# Designing a nanobody against a winged helix domain

This site asked a binder to cover exposed aromatic rings while negotiating the charges around them: several arginines and a pair of acidic residues, spread over helices, strands and loops. The target was a winged helix DNA-binding domain-containing protein from the PVC group.

Target sequence: MQPLDIQQLDTTVHGPVRLGVLAALQVDGPLNFTTLRKRLKVSDGAIGLHLRKLEDTGYIKSSRAFVGRRPQTKYVLTRQGRKAFHAYLDQMQGLLDAVRGRGRQ

Starting nanobody (VHH): QVQLVETGGGLVQPGGSLRLSCTASGFTFEDYRMHWVRQAPGKGLEWLSSIGGDGDIKSYADSVKGRFTISRDNAKNTLYLQMNSLQPDDTAVYFCARAVYDRNDRERFYWGQGTQVTVSS

Predicted structure:
């Protein structure tokens, strides 16, 4: 049971869009909304809800300026979000090791 | 129909306090992160604070951190901003706002009408 404990799996991180956002911010943050959408190739409507979920969980943080009444928003990974992302990656490495029989460290 | 109505503005002396309220209707209030934004005379909009739907995750602009406290009561569909240690530079129209994303994934705010706060000795 060690490679995958599904009760410890972070369901906020475990999903293609939110995982992709966290990875992009880890590597290249801070990033604005347009850059995140382009990199993740999420087609309509979806990325805003995922960003809201990540922010409401405390995994990302935003700052806003305005052009007229339209917000211009940038996102960064928080310390809590970085910790959660790396814990998730450790769990997935354990799964890969078990599936392939490697027994890495 | 989405409606946001701000109340609680007024005239206050420097160093004073006010509590703003924003009553929401027309949507499931607890599902949405809510925001306070202000506009001082002759200036653009300044984002101040936001609070997540369950009330746990809050953010503040540096200009108000430590003086302003955002909160919400989901049973009453009401957003609050407690403003302490007010100074003349805090004079502005204060707006309650809800963020949404249109079908092109562009962020937009639904705005209330605003409430005037005037800090004057």
């Amino acid at each position: 049971m060690q490679p995958l404990d599904i009760q410890q799996l972070d369901t906020t991180v475990h999903g293609p869009v939110r995982l992709g956002v966290l990875a992009a911010l880890q590597v290249d943050g801070p990033l604005n909304f347009t850059t995140l959408r382009k990199r993740l190739k999420v087609s309509d409507g979806a990325i805003g809800l995922h960003l809201r979920k990540l922010e409401d969980t405390g995994y990302i943080k935003s700052s806003r300026a305005f052009v007229g009444r339209r917000p211009q928003t940038k996102y960064v990974l928080t310390r809590q979000g970085r910790k959660a992302f790396h814990a998730y990656l450790d769990q997935m490495q354990g799964l890969l090791d078990a599936v392939r029989g490697r027994g890495r460290q | 129909q989405v409606q946001l109505v701000e109340t609680g503005g007024g005239l206050v002396q420097p160093g004073g306090s006010l509590r703003l309220s924003c009553t929401a209707s027309g949507f499931t209030f607890e599902d949405y992160r809510m925001h306070w934004v202000r506009q001082a005379p002759g200036k653009g909009l300044e984002w101040l604070s936001s609070i997540g739907g369950d009330g746990d995750i809050k953010s503040y602009a540096d200009s108000v951190k430590g003086r302003f406290t955002i909160s919400r009561d989901n049973a009453k569909n009401t957003l609050y901003l407690q403003m302490n240690s007010l100074q003349p530079d805090d004079t502005a129209v204060y707006f309650c706002a809800r963020a949404v994303y249109d079908r092109n994934d562009r962020e937009r705010f639904y705005w209330g009408q605003g409430t005037q706060v005037t800090v004057s000795s």

Numbering is sequential along each chain and follows no antibody scheme. All structures, and every gain, loss or tie in binding, were computed rather than measured.

Initially, the binder's framework residues V37, L45 and W111 gathered around target F66, joined by F109 of CDR3. Binder R33 formed salt bridges with target E55 and D56, and binder E107 with target R64. Each round tested one replacement on the current lead, the best design up to that point.

## 1. F109L

For predicted binding, F109L was detrimental. The CDR3 phenylalanine had rested against target strand residues R64, F66 and P71. With leucine, the binder could not be placed reliably, suggesting that a smaller, aliphatic side chain could not stand in for the ring.

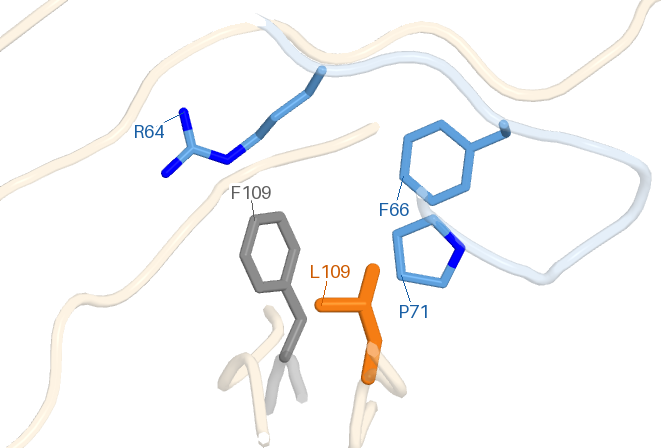
F109L beside target R64, F66 and P71, with the old side chain gray, the new one orange and target residues blue. These views use one predicted model apiece and draw its polar contacts as dashes; the discussion ignores those that don't recur across predictions.

## 2. F109V

The computed consequence of F109V was weakened binding. Again no dependable pose emerged, perhaps because valine was too short to span target R64, F66 and P71. The binder kept F109.

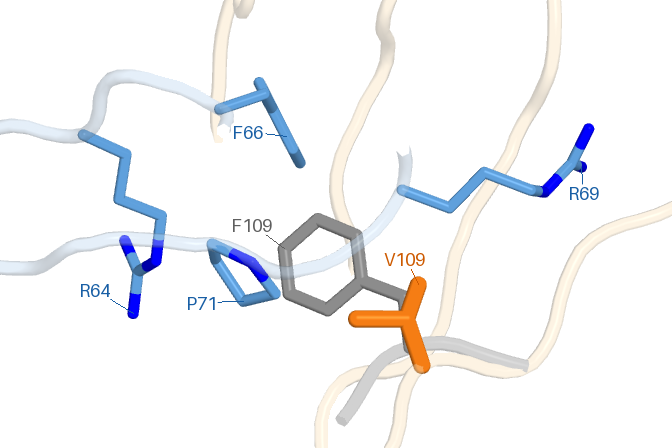
F109V laid onto the earlier pose, with target R64, F66, R69 and P71.

## 3. R106E

Edited by R106E, the binder was predicted to bind far more strongly. This CDR3 arginine had sat close to target R70, positive against positive. Glutamate turned that likely repulsion into a salt bridge and also lay against target F33.

The pose shifted: binder H35 and W47 gained contacts with target R64 and S63, respectively, while binder D31 lost its backbone hydrogen bond to target R52. The R106E variant became the current lead.

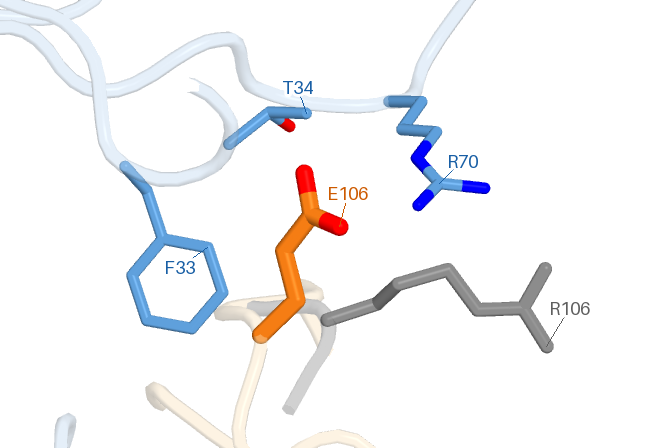
R106E with target F33, T34 and R70.

## 4. E106G

Carrying E106G, the binder fell behind the current lead in modelled binding. Glycine gave up the salt bridge and only grazed target F33 and R70. This suggested that glutamate supplied an attraction of its own, beyond removing arginine's charge, and E106 stayed.

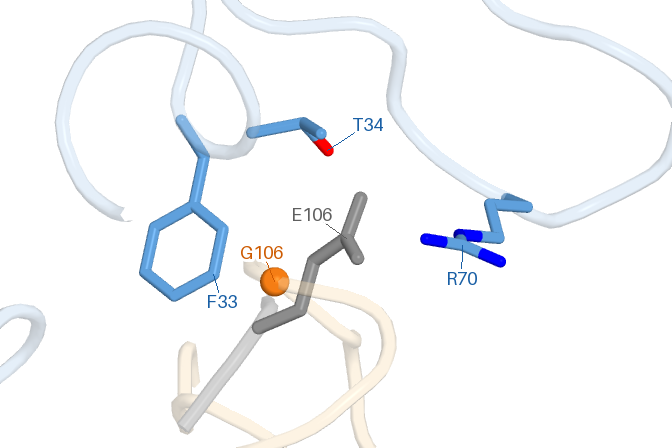
E106G with target F33, T34 and R70.

## 5. R108Y

As far as predicted binding went, R108Y was highly detrimental. In CDR3, R108 had leaned on target R70 despite their like charges, whereas tyrosine merely brushed target P71. The packing may have been worth more than the repulsion cost, and R108 was retained.

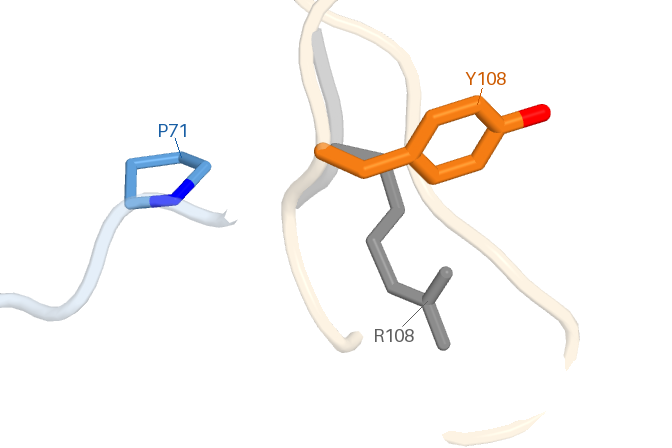
R108Y near target P71, with the old binder laid onto the new pose.

## 6. D105G

The predicted consequence of D105G was strengthened binding. In the current lead, this CDR3 aspartate had touched target G45 and G48, hydrogen-bonded to the backbone of G48 and L49, and formed a salt bridge with R52. Glycine only skimmed target F33, G45 and G48.

These lost contacts did not explain the gain. Glycine may have eased the loop's conformation or avoided the cost of stripping water from a carboxylate. The current lead now carried R106E+D105G.

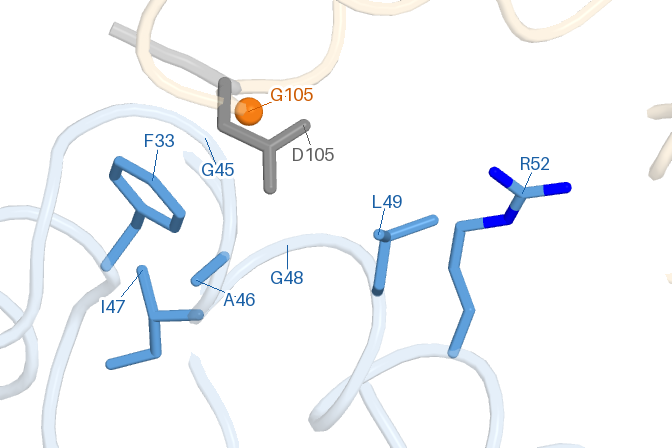
D105G with target F33, G45, G48, L49 and R52.

## 7. F109Y

With F109Y, the binder was expected to bind less strongly. Tyrosine preserved the ring's contacts with target F66 and P71, but elsewhere binder R33 lost its salt bridge to target E55 and approached the positive target R52. The added hydroxyl may have nudged the binder out of position, and F109 stayed.

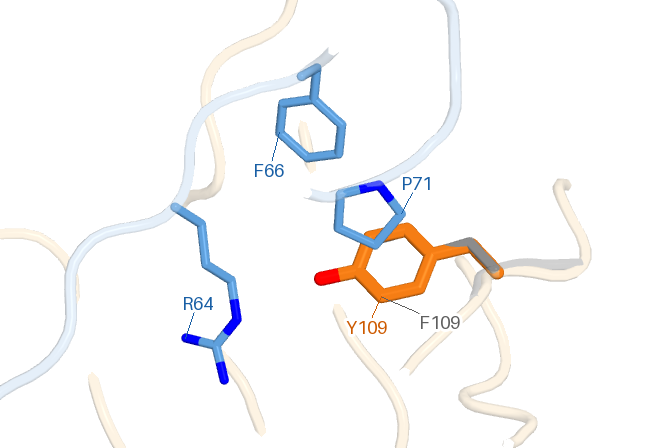
F109Y with target R64, F66 and P71, the old binder laid onto the new pose.

## 8. R103P

Carrying R103P, the binder was essentially unchanged in predicted binding. The CDR3 arginine had made only glancing contact with target loop residues D44 and G45, as proline did with G45. Apparently little was at stake here, and the current lead kept R103.

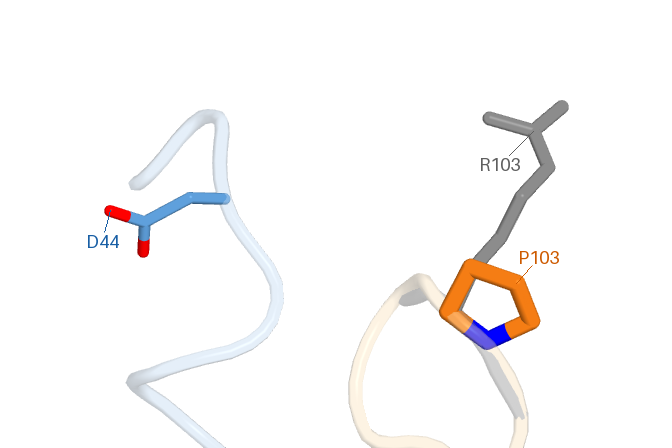
R103P beside target D44.

## 9. E106Y

For computed binding, E106Y was severely detrimental. Tyrosine still met target F33 and added packing and a hydrogen bond with target R37, but the salt bridge to target R70 disappeared. As with glycine, the missing negative charge seemed important, and glutamate remained.

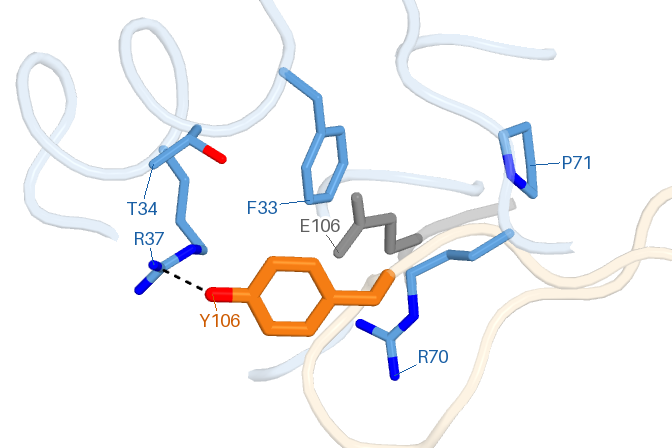
E106Y among target F33, T34, R37, R70 and P71.

## 10. G105W

The modelled consequence of G105W was greatly weakened binding. Where glycine had hardly made contact, tryptophan pressed against target G45, G48 and L49 and hydrogen-bonded to the G45 backbone. Its bulk probably crowded CDR3 against the target helix, and it was not adopted.

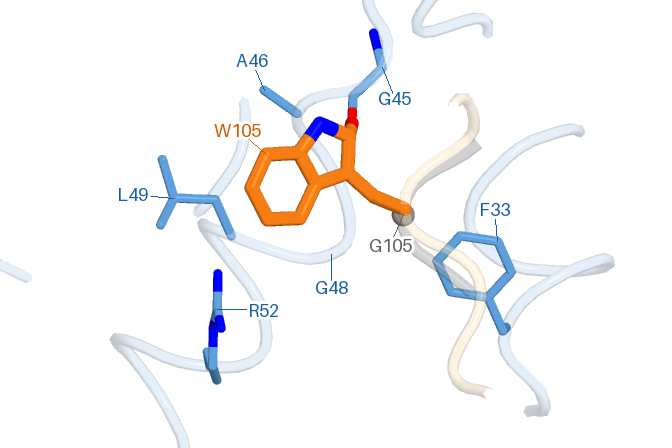
G105W with target F33, G45, G48, L49 and R52.

## 11. R108G

Edited by R108G, the binder was predicted to bind far less strongly. Glycine lost the packing against target R70 and scarcely reached P71, while binder E106 came away from target F33. Both replacements at 108 had removed a like charge and fared badly, suggesting that the arginine, which stayed, helped seat CDR3.

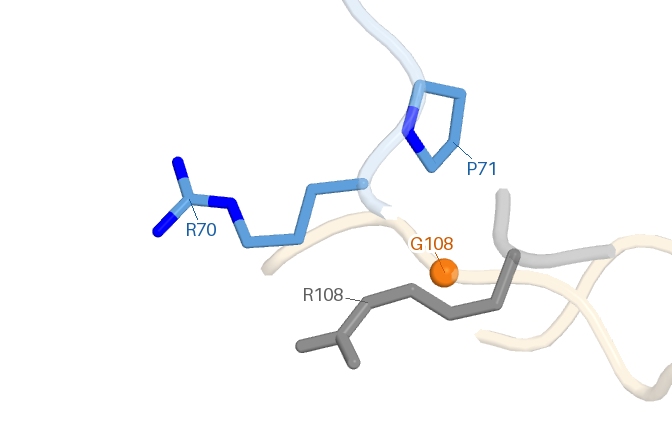
R108G with target R70 and P71.

## 12. G105N

Carrying G105N, the binder was impaired in computed binding relative to the current lead. Asparagine added hydrogen bonds to target R52 and the G45 backbone, and lay against G45, G48 and L49. As with aspartate, richer contacts did not bring a better result, and glycine was kept.

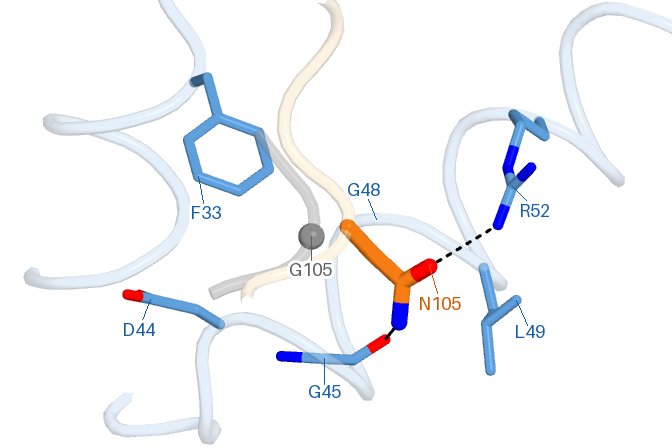
G105N with target F33, G45, G48, L49 and R52.

## 13. G105A

In terms of predicted binding, G105A was strongly detrimental. Alanine settled against target F33, but binder W47 and Y101 lost their respective contacts with target S63 and R52. So large a penalty for one methyl group hinted that backbone freedom mattered alongside size. G105 remained.

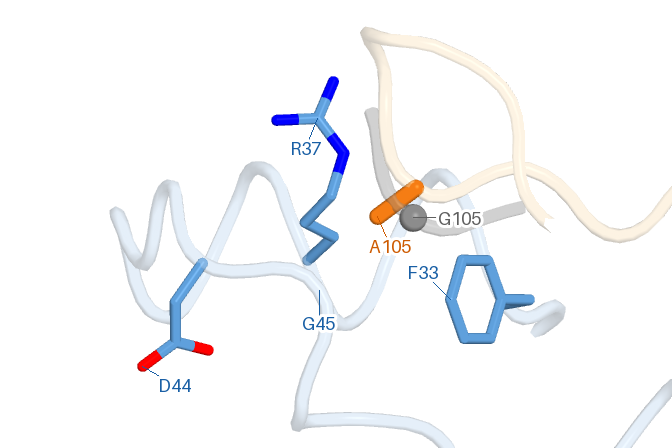
G105A with target F33, R37, D44 and G45, the old binder laid onto the new pose.

## 14. S59L

The expected consequence of S59L was much weaker binding. This CDR2 serine had sat at the fringe of target E55, K61 and S62. Leucine leaned on E55, which lost its salt bridge with binder R33. A nonpolar group had plausibly disrupted the charge pair, and serine stayed.

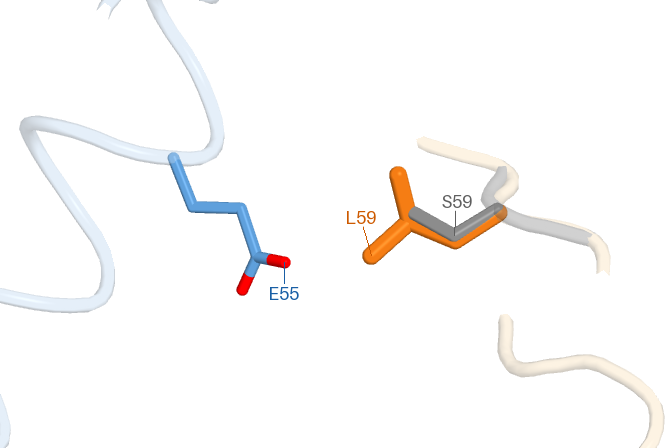
S59L beside target E55, with the old binder laid onto the new pose.

## 15. G105I

With G105I, the binder was predicted to hold the target far less strongly. No trustworthy pose was found, so contacts could not explain the loss. A β-branched residue restricts the backbone and probably fitted poorly where glycine had skirted target G45 and G48. The current lead stood.

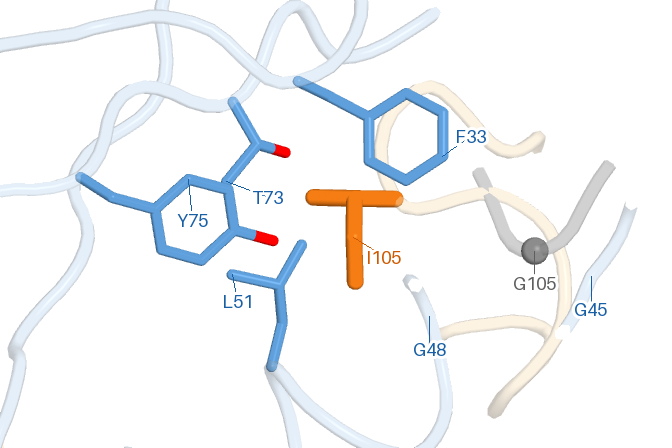
G105I laid onto the earlier pose, with target F33, G45, G48, L51, T73 and Y75.

## 16. F109I

Carrying F109I, the binder was greatly impaired in modelled binding. Phenylalanine had covered target F66 and P71, whereas isoleucine, like leucine and valine, left the pose uncertain. This patch appeared to need a flat ring as well as hydrophobicity, and F109 was retained.

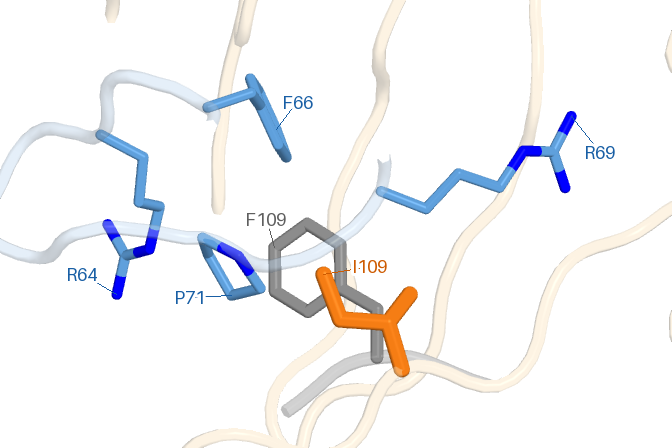
F109I laid onto the earlier pose, with target R64, F66, R69 and P71.

## 17. H35F

As far as computed binding went, H35F was very detrimental. Both rings at this CDR1 position lay against target R64, but with phenylalanine, binder W47 parted from target S63 and binder Y101 from target R52. New CDR3 contacts with target R37 and P71 evidently did not compensate. Histidine, smaller and polar, may have suited the arginine better, and it stayed.

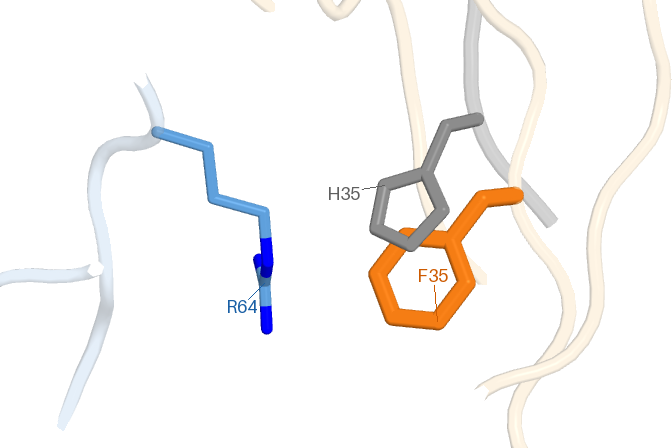
H35F beside target R64.

## 18. S50N

Edited by S50N, the binder was expected to bind less strongly. The CDR2 serine had only just reached target R64. Asparagine gained a hydrogen bond to target E55, but binder I57 lost contact with target D56, possibly because CDR2 had to adjust. The replacement was dropped.

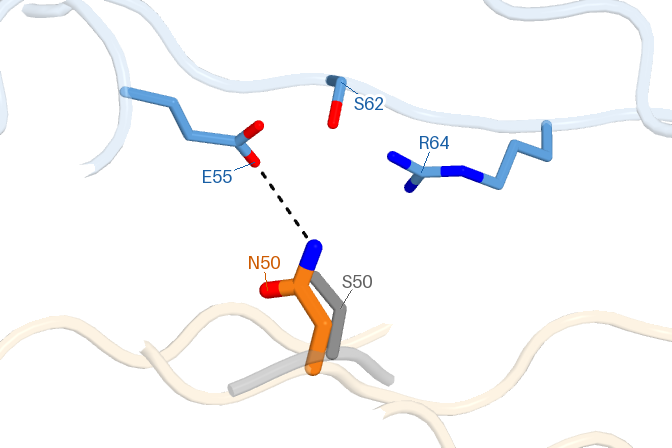
S50N with target E55, S62 and R64.

## The final design and what the target wants

The best design carried D105G+R106E and was predicted to bind far better than the start, with moderate confidence in its modelled interface.

Final sequence: QVQLVETGGGLVQPGGSLRLSCTASGFTFEDYRMHWVRQAPGKGLEWLSSIGGDGDIKSYADSVKGRFTISRDNAKNTLYLQMNSLQPDDTAVYFCARAVYDRNGEERFYWGQGTQVTVSS

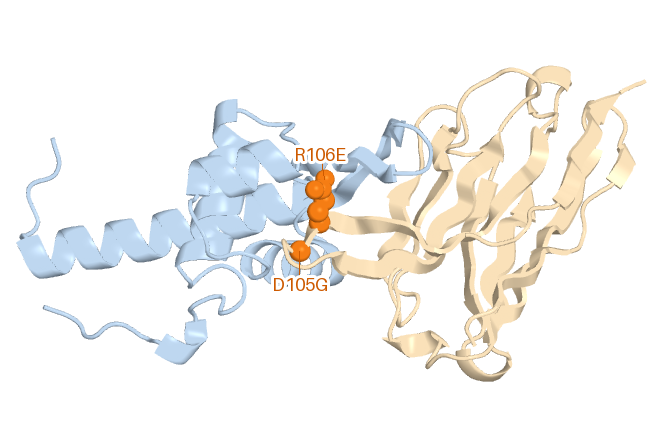
The whole final complex, target pale blue and binder pale orange, with the side chains changed by D105G+R106E as orange spheres.

The predictions favored a hydrophobic cradle for target F66, built from binder V37, L45, W47, W111 and F109. Of these only 109 was varied, and phenylalanine beat both tyrosine and the aliphatic residues tried. Elsewhere in CDR3, they favored glutamate at 106 to pair with target R70, arginine at 108 to lie against it, and glycine at 105 beside the target helix. Salt bridges from binder R33 to target E55 and D56, and from binder E107 to target R64, also supported the modelled interface, although neither binder residue was varied.

The predictions argued against larger side chains at binder H35, S50 and S59, and against filling position 105 for the sake of extra contacts. They also cautioned against removing every like charge: near the same target R70, replacing binder R106 with glutamate helped greatly, while both replacements of R108, which also provided packing, were costly.